Target, the hydrogenase expression/formation protein HypC from Sulfolobaceae: MEYDPYDIAHVGKIIEIQGEEARVDFNGIIRNVKISLVNAKVGDYVLVHAGYAIKVLNAEEVEEDLKNKLKSLLSD

Starting binder, a nanobody: QVQLQESGGGLVQAGGSLRLSCAASGNTFNIYVTGWYRQAPGKERELVASIYLYRYTNYADSVKGRFTISRDNAKNTVYLQMNSLKPEDTAVYYCAAFVLVIRISSGGVSELHPYWGQGTQVTVSS

This is the structural model for those sequences.
């Protein structure tokens, strides 16, 4: 492992919002995340770093990028 | 970091059904795509079905309408329900999980890191 774990951002889905905080689902693991830096709503996917949502994700763009990466990874 | 345990394979008659399970453990926080792949002797490994974090699903044309992929988030388990099985479905089925890694220092460039199960044999007899 050659990277700083604090350099890593995570993707999660907002399942509940109260004020400037949200409950975010990270693949079944639910955590409180501050959403004061973005305009997000319940059901949005967000990029989370250091306890803050820093970007609301466009699911179509993420999906297309991942399809391209999967093709590259599996092409031997 | 991620361990995958497959189960549910076996021998079944043509027209029958099997349900494969892929239980994920370890650092499952960022699994973004989980999929089933299969490899028959002398053939290349091929995608069968995949399920994304956003609940989008994808299927190989040869299995559409017969196979269904689903996810149980509480159990970190992905299932492949295989109905109307044919002898040509005979293969070793592999579960794969693709962990999304996004580094702030790279400006948010995303990478996928693969983890594979050991495979489970599915044999469909006529």
């Amino acid at each position: 492992m050659e990277y700083d774990p604090y350099d890593i951002a995570h993707v999660g889905k907002i399942i509940e919002i109260q004020g400037e905080e949200a409950r975010v689902d990270f693949n079944g693991i639910i955590r409180n995340v501050k959403i004061s830096l973005v305009n997000a709503k319940v059901g949005d996917y967000v990029l989370v770093h250091a306890g803050y949502a820093i970007k609301v994700l466009n699911a179509e763009e993420v999906e297309e990028d991942l399809k391209n990466k999967l093709k590259s990874l599996l092409s031997d | 970091q991620v361990q995958l345990q497959e189960s549910g394979g076996g021998l079944v008659q043509a027209g029958g059904s099997l349900r494969l399970s892929c239980a994920a453990s370890g650092n499952t926080f960022n699994i973004y795509v989980t999929g089933w792949y299969r490899q028959a002797p002398g053939k290349e490994r091929e995608l069968v079905a995949s399920i994304y974090l956003y609940r989008y699903t994808n299927y190989a044309d040869s299995v559409k309408g017969r196979f269904t992929i689903s996810r149980d988030n509480a159990k970190n388990t992905v299932y492949l329900q295989m109905n109307s099985l044919k002898p040509e479905d005979t293969a070793v089925y592999y579960c794969a999980a693709f962990v999304l890694v996004i580094r702030i220092s790279s400006g948010g460039v995303s990478e996928l890191h693969p983890y594979w199960g050991q495979g489970t044999q599915v044999t469909v007899s006529s």

The site on the target comprised an N-terminal stretch including Asp7 and Ala9, strands and a loop around His10, Asn27 and Tyr45, and a helical face bearing Leu66, Leu70, Leu73 and Leu74. Residues were numbered sequentially along each chain, not by an antibody scheme.

All structures and changes in binding were computational predictions, and none was checked by measurement. Each round mutated the reference, the best design up to that point, which stayed in place unless a replacement is stated.

## Round 1

Tyr32→Ala removed a CDR1 ring that lay against target Val62 and Leu66. Relative to the starting design, predicted binding improved greatly, and the variant became the reference. Alanine kept only the Leu66 contact, which suggested that the ring had crowded the helix.

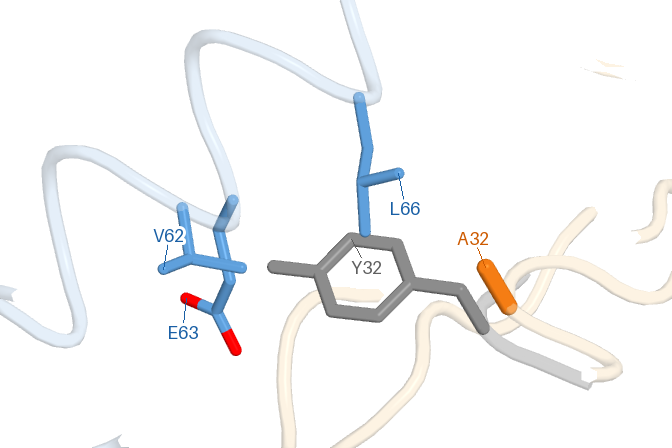
Tyr32→Ala near target Val62, Glu63 and Leu66, with the old side chain gray, the new one orange and target residues blue. The close-ups each come from a single predicted structure, whose polar contacts are dashed; a bond that most other predictions lack is treated as absent in the text.

## Round 2

Ser105→Gly and Leu112→Arg altered CDR3, where the serine hydrogen-bonded to target Asp7 and the leucine touched target Lys69 and Leu70. The computed verdict was sharply reduced binding. No reliable complex emerged; losing the hydroxyl or placing a positive charge beside Lys69 could have been responsible.

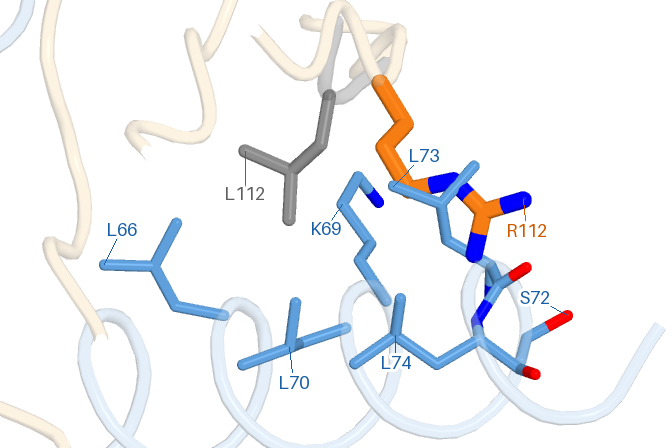
Leu112→Arg overlaid on the earlier pose, near target Leu66, Lys69 and Leu70.

## Round 3

Tyr52→Ile was paired with Ile102→Val. The CDR2 tyrosine touched target Leu66 and Lys67, while the CDR3 isoleucine made a backbone hydrogen bond with target Ala9 and touched both Ala9 and Leu47. The pair was predicted to be roughly binding-neutral. Ile52 kept the tyrosine's contacts and added target Glu63, and Val102 preserved the isoleucine's, so both smaller side chains apparently sufficed.

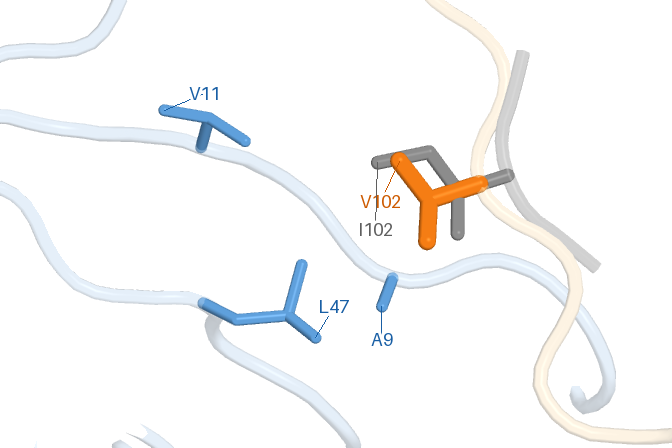
Ile102→Val beside target Ala9, Val11 and Leu47.

## Round 4

Phe29→Ala and Tyr54→Met removed two rings. Phe29 rested on target His10, Phe26 and Ile29; Tyr54 touched target Lys13 and Tyr45 and hydrogen-bonded to the backbone of Lys13 and Asp25. The modelled association seemed to improve, and both mutations entered the reference. Ala29 only grazed the target and Met54 had no stable contact, but binder Val33 and Tyr52 gained contacts with target Leu70 and Glu63, respectively. Less bulk may have let the binder settle against the helix.

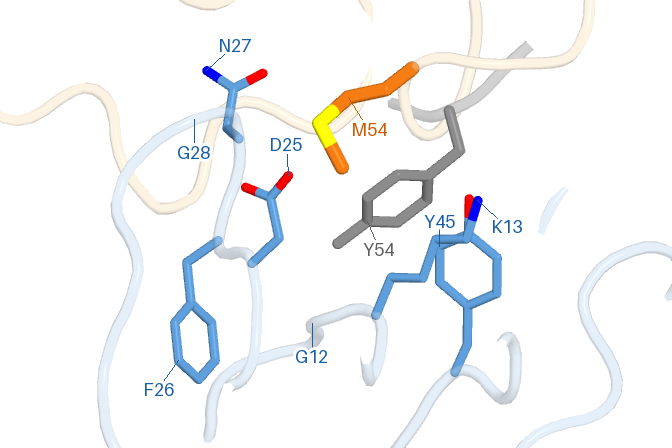
Tyr54→Met near target Lys13, Asp25 and Tyr45.

## Round 5

Thr28→Gln and Ile31→Thr changed CDR1 beside target Asn27, which the threonine's backbone hydrogen-bonded and the isoleucine brushed. Predicted binding deteriorated severely, and the binder could not be placed with confidence. The contacts did not explain this, although loop shape may have changed.

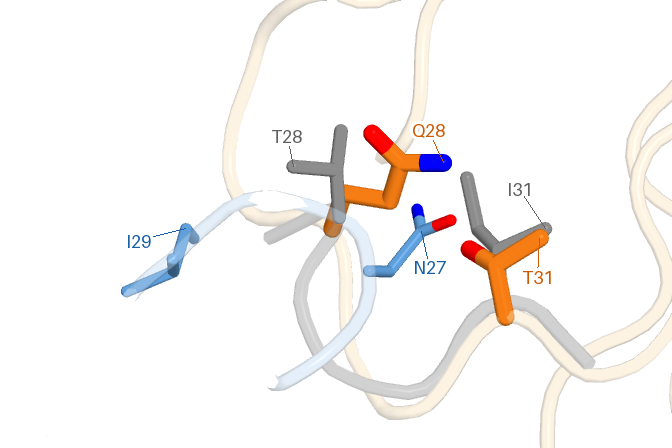
Thr28→Gln and Ile31→Thr overlaid on the earlier pose, near target Asn27 and Ile29.

## Round 6

Ile102→Leu changed the residue paired with target Ala9, and Glu111→Ala removed a marginal contact with target Lys69. The predicted verdict was much weaker binding, without a dependable pose. Leucine lacks the β-branching that favors an extended backbone, but lost attraction to Lys69 could also have contributed.

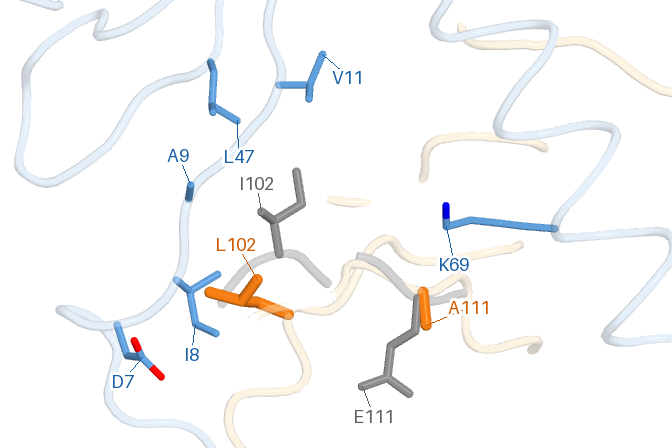
Ile102→Leu and Glu111→Ala overlaid on the earlier pose, near target Ala9 and Lys69.

## Round 7

Ile102→Arg alone replaced the same partner of target Ala9. For this binder, it was predicted to hinder binding greatly, and no convincing complex formed. A long, charged side chain probably suited this compact, nonpolar spot poorly.

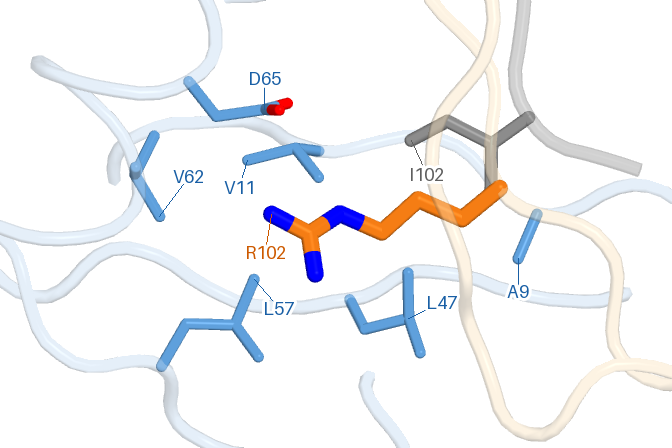
Ile102→Arg near target Ala9, Val11 and Leu47.

## Round 8

Leu53→Val shortened a CDR2 residue that lay against target Tyr45 and hydrogen-bonded to it through the backbone. The computed association seemed to hold. Valine lost the packing but kept the bond, and new backbone bonds from binder Ala29 and Ile31 to target Asn27 may have compensated.

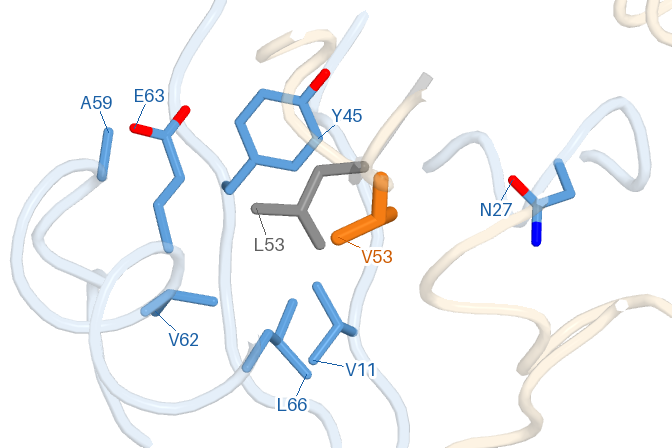
Leu53→Val near target Tyr45, Val62 and Leu66.

## Round 9

Leu112→Phe enlarged a residue nestled against target Leu66, Lys69 and Leu70, while His113→Met changed one with no persistent contact. Predicted binding fell far below that of the reference, and the pose became uncertain. An oversized ring against the helix was a plausible cause, though it was not tested alone.

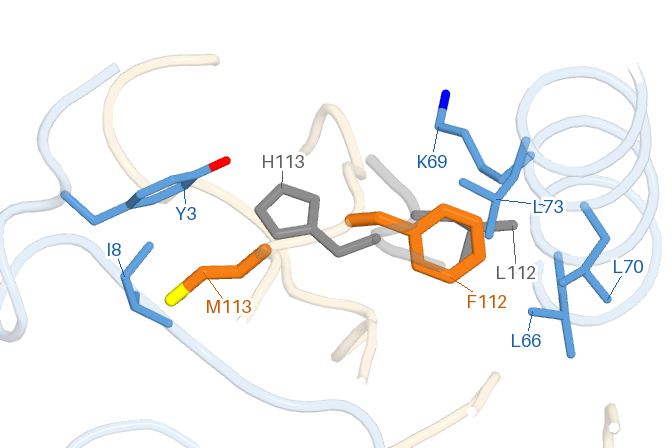
Leu112→Phe and His113→Met near target Leu66, Lys69, Leu70 and Leu73.

## Round 10

Tyr52→Val trimmed a side chain that now spanned target Glu63, Leu66, Lys67 and Leu70. The computed verdict was essentially unchanged binding. Valine reached only Glu63 and Leu66, again suggesting that the ring was dispensable.

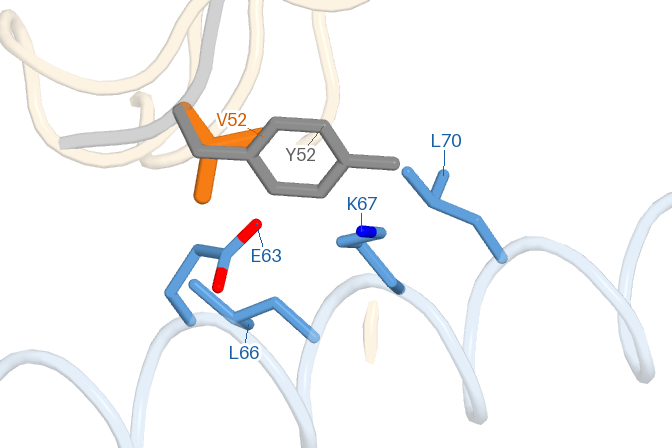
Tyr52→Val facing target Glu63, Leu66, Lys67 and Leu70.

## Round 11

Tyr52→Asp put an acid at the same helical contact, and Met54→Tyr restored the original ring where methionine had no stable partner. Together they were predicted to hinder binding severely, leaving no credible pose. Aspartate may have been repelled by target Glu63 and poorly solvated beside the leucines, although the returning bulk could also have mattered.

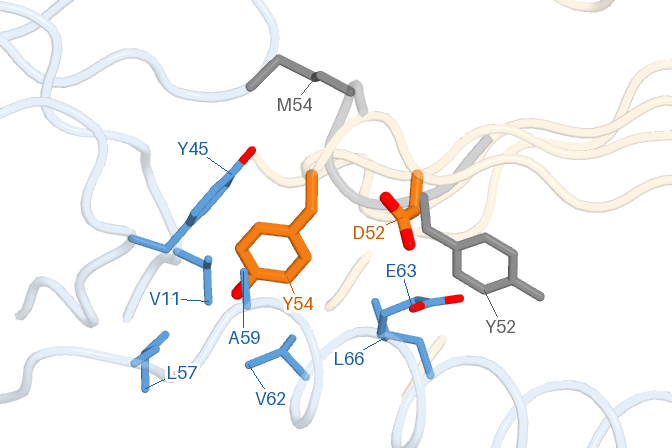
Met54→Tyr and Tyr52→Asp overlaid on the earlier pose, near target Tyr45, Glu63 and Leu66.

## Round 12

Val33→Ile and Leu112→Tyr enlarged two residues touching target Leu66 and Leu70, the second also touching Lys69. The modelled association seemed to deteriorate greatly, with no well-defined complex. As in round 9, crowding at the helix was plausible, but either mutation could have caused it.

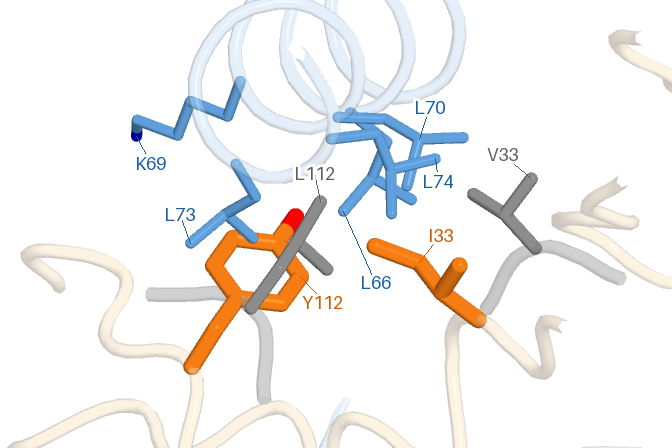
Leu112→Tyr and Val33→Ile near target Leu66, Lys69 and Leu70.

## Round 13

Thr28→Ser and Ser105→Asp changed residues that hydrogen-bonded to target Asn27 and Asp7, respectively. Predicted binding dropped steeply, and placement became unreliable. Aspartate probably repelled Asp7, though an effect at position 28 could not be excluded.

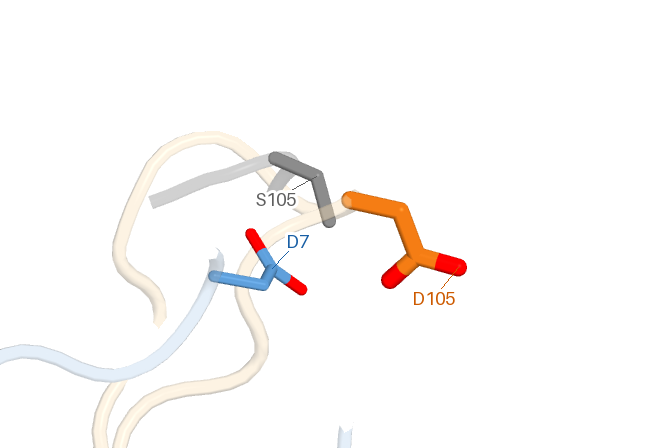
Ser105→Asp overlaid on the earlier pose, beside target Asp7.

## Round 14

Phe98→Ser removed a CDR3 ring covering target Leu70, Leu73 and Leu74, and Ile102→Val again shortened the partner of target Ala9. The predicted verdict was greatly reduced binding, with the pose unresolved. Because Val102 had been tolerated in round 3, loss of the hydrophobic ring was the likelier cause.

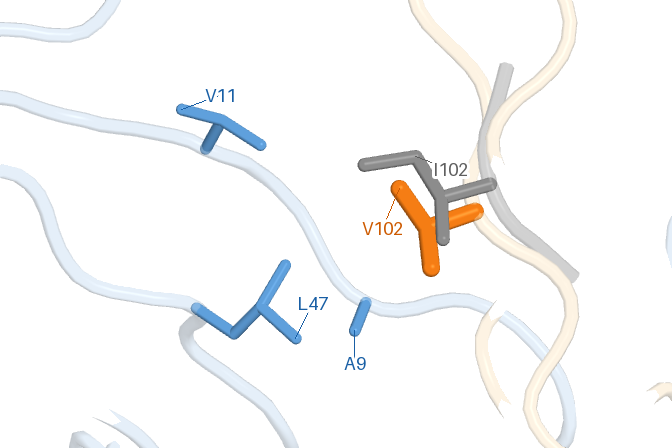
Ile102→Val near target Ala9, Val11 and Leu47.

## Round 15

Ile31→His replaced a residue that skimmed target Asn27, and Tyr52→Leu replaced the ring spanning target Glu63, Leu66, Lys67 and Leu70. The pair was predicted to hinder binding strongly. His31 grazed target Phe26 and Asn27, and Leu52 retained only Leu70. Binder Asn30 lost its packing against target His10, and binder Arg71 a hydrogen bond to Asn27, suggesting that the binder had shifted.

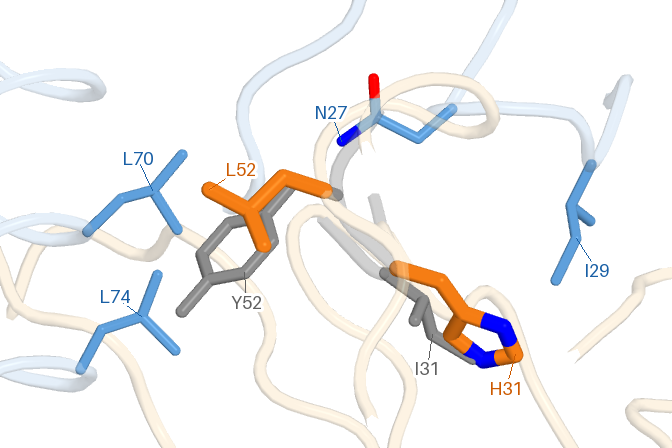
Tyr52→Leu and Ile31→His near target Asn27 and Leu70, with the old binder overlaid on the new pose.

## Round 16

Tyr56→Phe removed the hydroxyl from a CDR2 residue that hydrogen-bonded to target Glu60 and touched Glu63. Gly108→Leu added a side chain at a CDR3 position without lasting contact. The computed association seemed to improve, and this variant became the reference. Phe56 lay against target Ala59, Glu60 and Glu63, Leu108 reached target Leu47, and binder Arg55 formed a salt bridge with Glu60. Either the added nonpolar packing or the new charge pair could explain the gain.

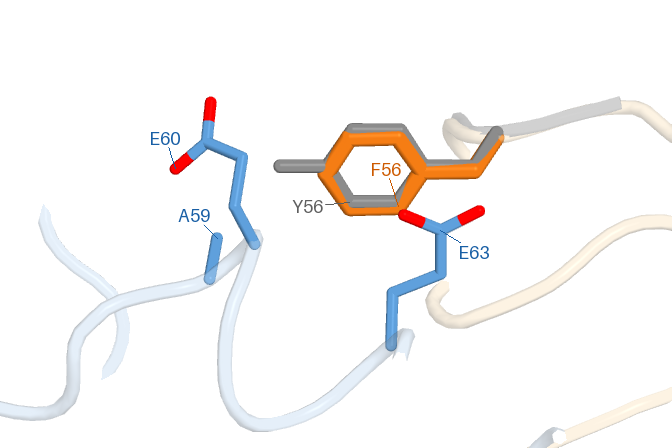
Tyr56→Phe beside target Ala59, Glu60 and Glu63.

## Round 17

Phe98→Ile and Leu100→Thr shrank two CDR3 residues, the first covering target Leu70, Leu73 and Leu74 and the second touching Leu66. Relative to the reference, predicted binding deteriorated sharply. Ile98 kept only Leu70, Thr100 scarcely reached Leu66, and binder Ser110 lost its hydrogen bond to target Lys69. The leucine-rich face probably needed fuller hydrophobic cover.

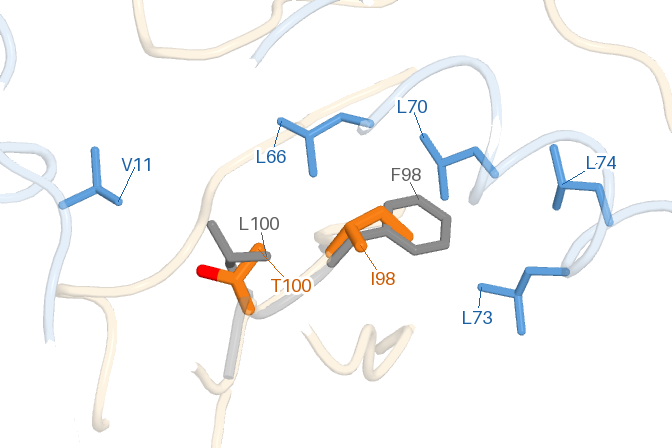
Phe98→Ile and Leu100→Thr facing target Leu66, Leu70, Leu73 and Leu74.

## Round 18

Arg103→Leu replaced a CDR3 residue lying against target Tyr3. The computed verdict was far weaker binding, and no trustworthy pose remained. Arginine may have offered a cation–π interaction or attraction to the acidic N-terminal stretch, neither of which leucine can supply.

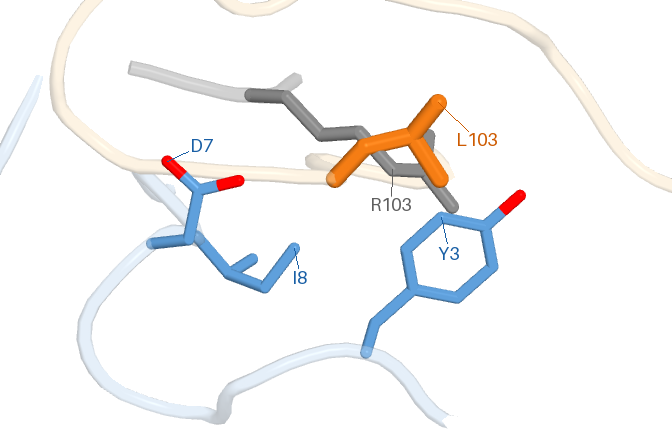
Arg103→Leu overlaid on the earlier pose, near target Tyr3, Asp7 and Ile8.

## Round 19

Ser105→Leu replaced the serine that hydrogen-bonded to target Asp7 through both backbone and side chain. It was predicted to hinder binding greatly. Leucine kept the backbone bond and touched Asp7 but lost the side-chain bond, pointing to the hydroxyl's importance, consistent with rounds 2 and 13.

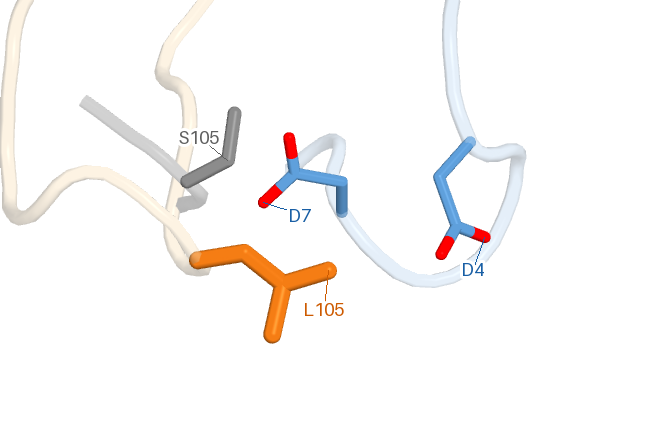
Ser105→Leu beside target Asp4 and Asp7.

## Final design and target preferences

The best design came from round 16. It carried Phe29→Ala, Tyr32→Ala, Tyr54→Met, Tyr56→Phe and Gly108→Leu, and was predicted to bind far better than the start, with a confidently modelled interface.

Final sequence: QVQLQESGGGLVQAGGSLRLSCAASGNTANIAVTGWYRQAPGKERELVASIYLMRFTNYADSVKGRFTISRDNAKNTVYLQMNSLKPEDTAVYYCAAFVLVIRISSGLVSELHPYWGQGTQVTVSS

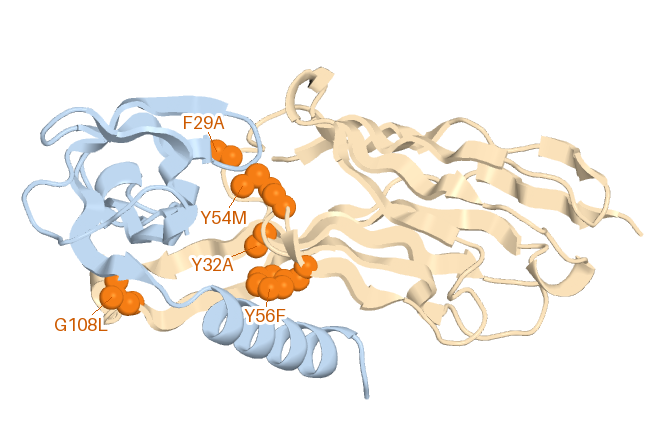
The final complex, with the target pale blue, the binder pale orange and side chains that differ from the start as orange spheres.

Against the target's leucine-rich helix, the predictions favored closely fitted hydrophobic binder residues: a small Ala32, a broad Phe98, and aliphatic Val33, Leu100 and Leu112. Only the preference at position 32 was tested alone. Position 52 accepted tyrosine, isoleucine or valine.

Along the target's N-terminal stretch, they favored backbone pairing through binder positions 102 and 104, with isoleucine or valine at 102, Arg103 against target Tyr3 and the Ser105 hydroxyl facing target Asp7. At the periphery, the favored combinations were Ala29 with Met54, and Phe56 with Leu108, while binder Thr28 and Arg71 held target Asn27.

The predictions argued against tyrosine at binder position 32, arginine at 102 and leucine at 103 or 105. Less certainly, since the evidence came from paired mutations, they also disfavored changing Thr28 or Ile31, shrinking Phe98, placing rings or charge at 112, and setting acids opposite target Asp7 or Glu63.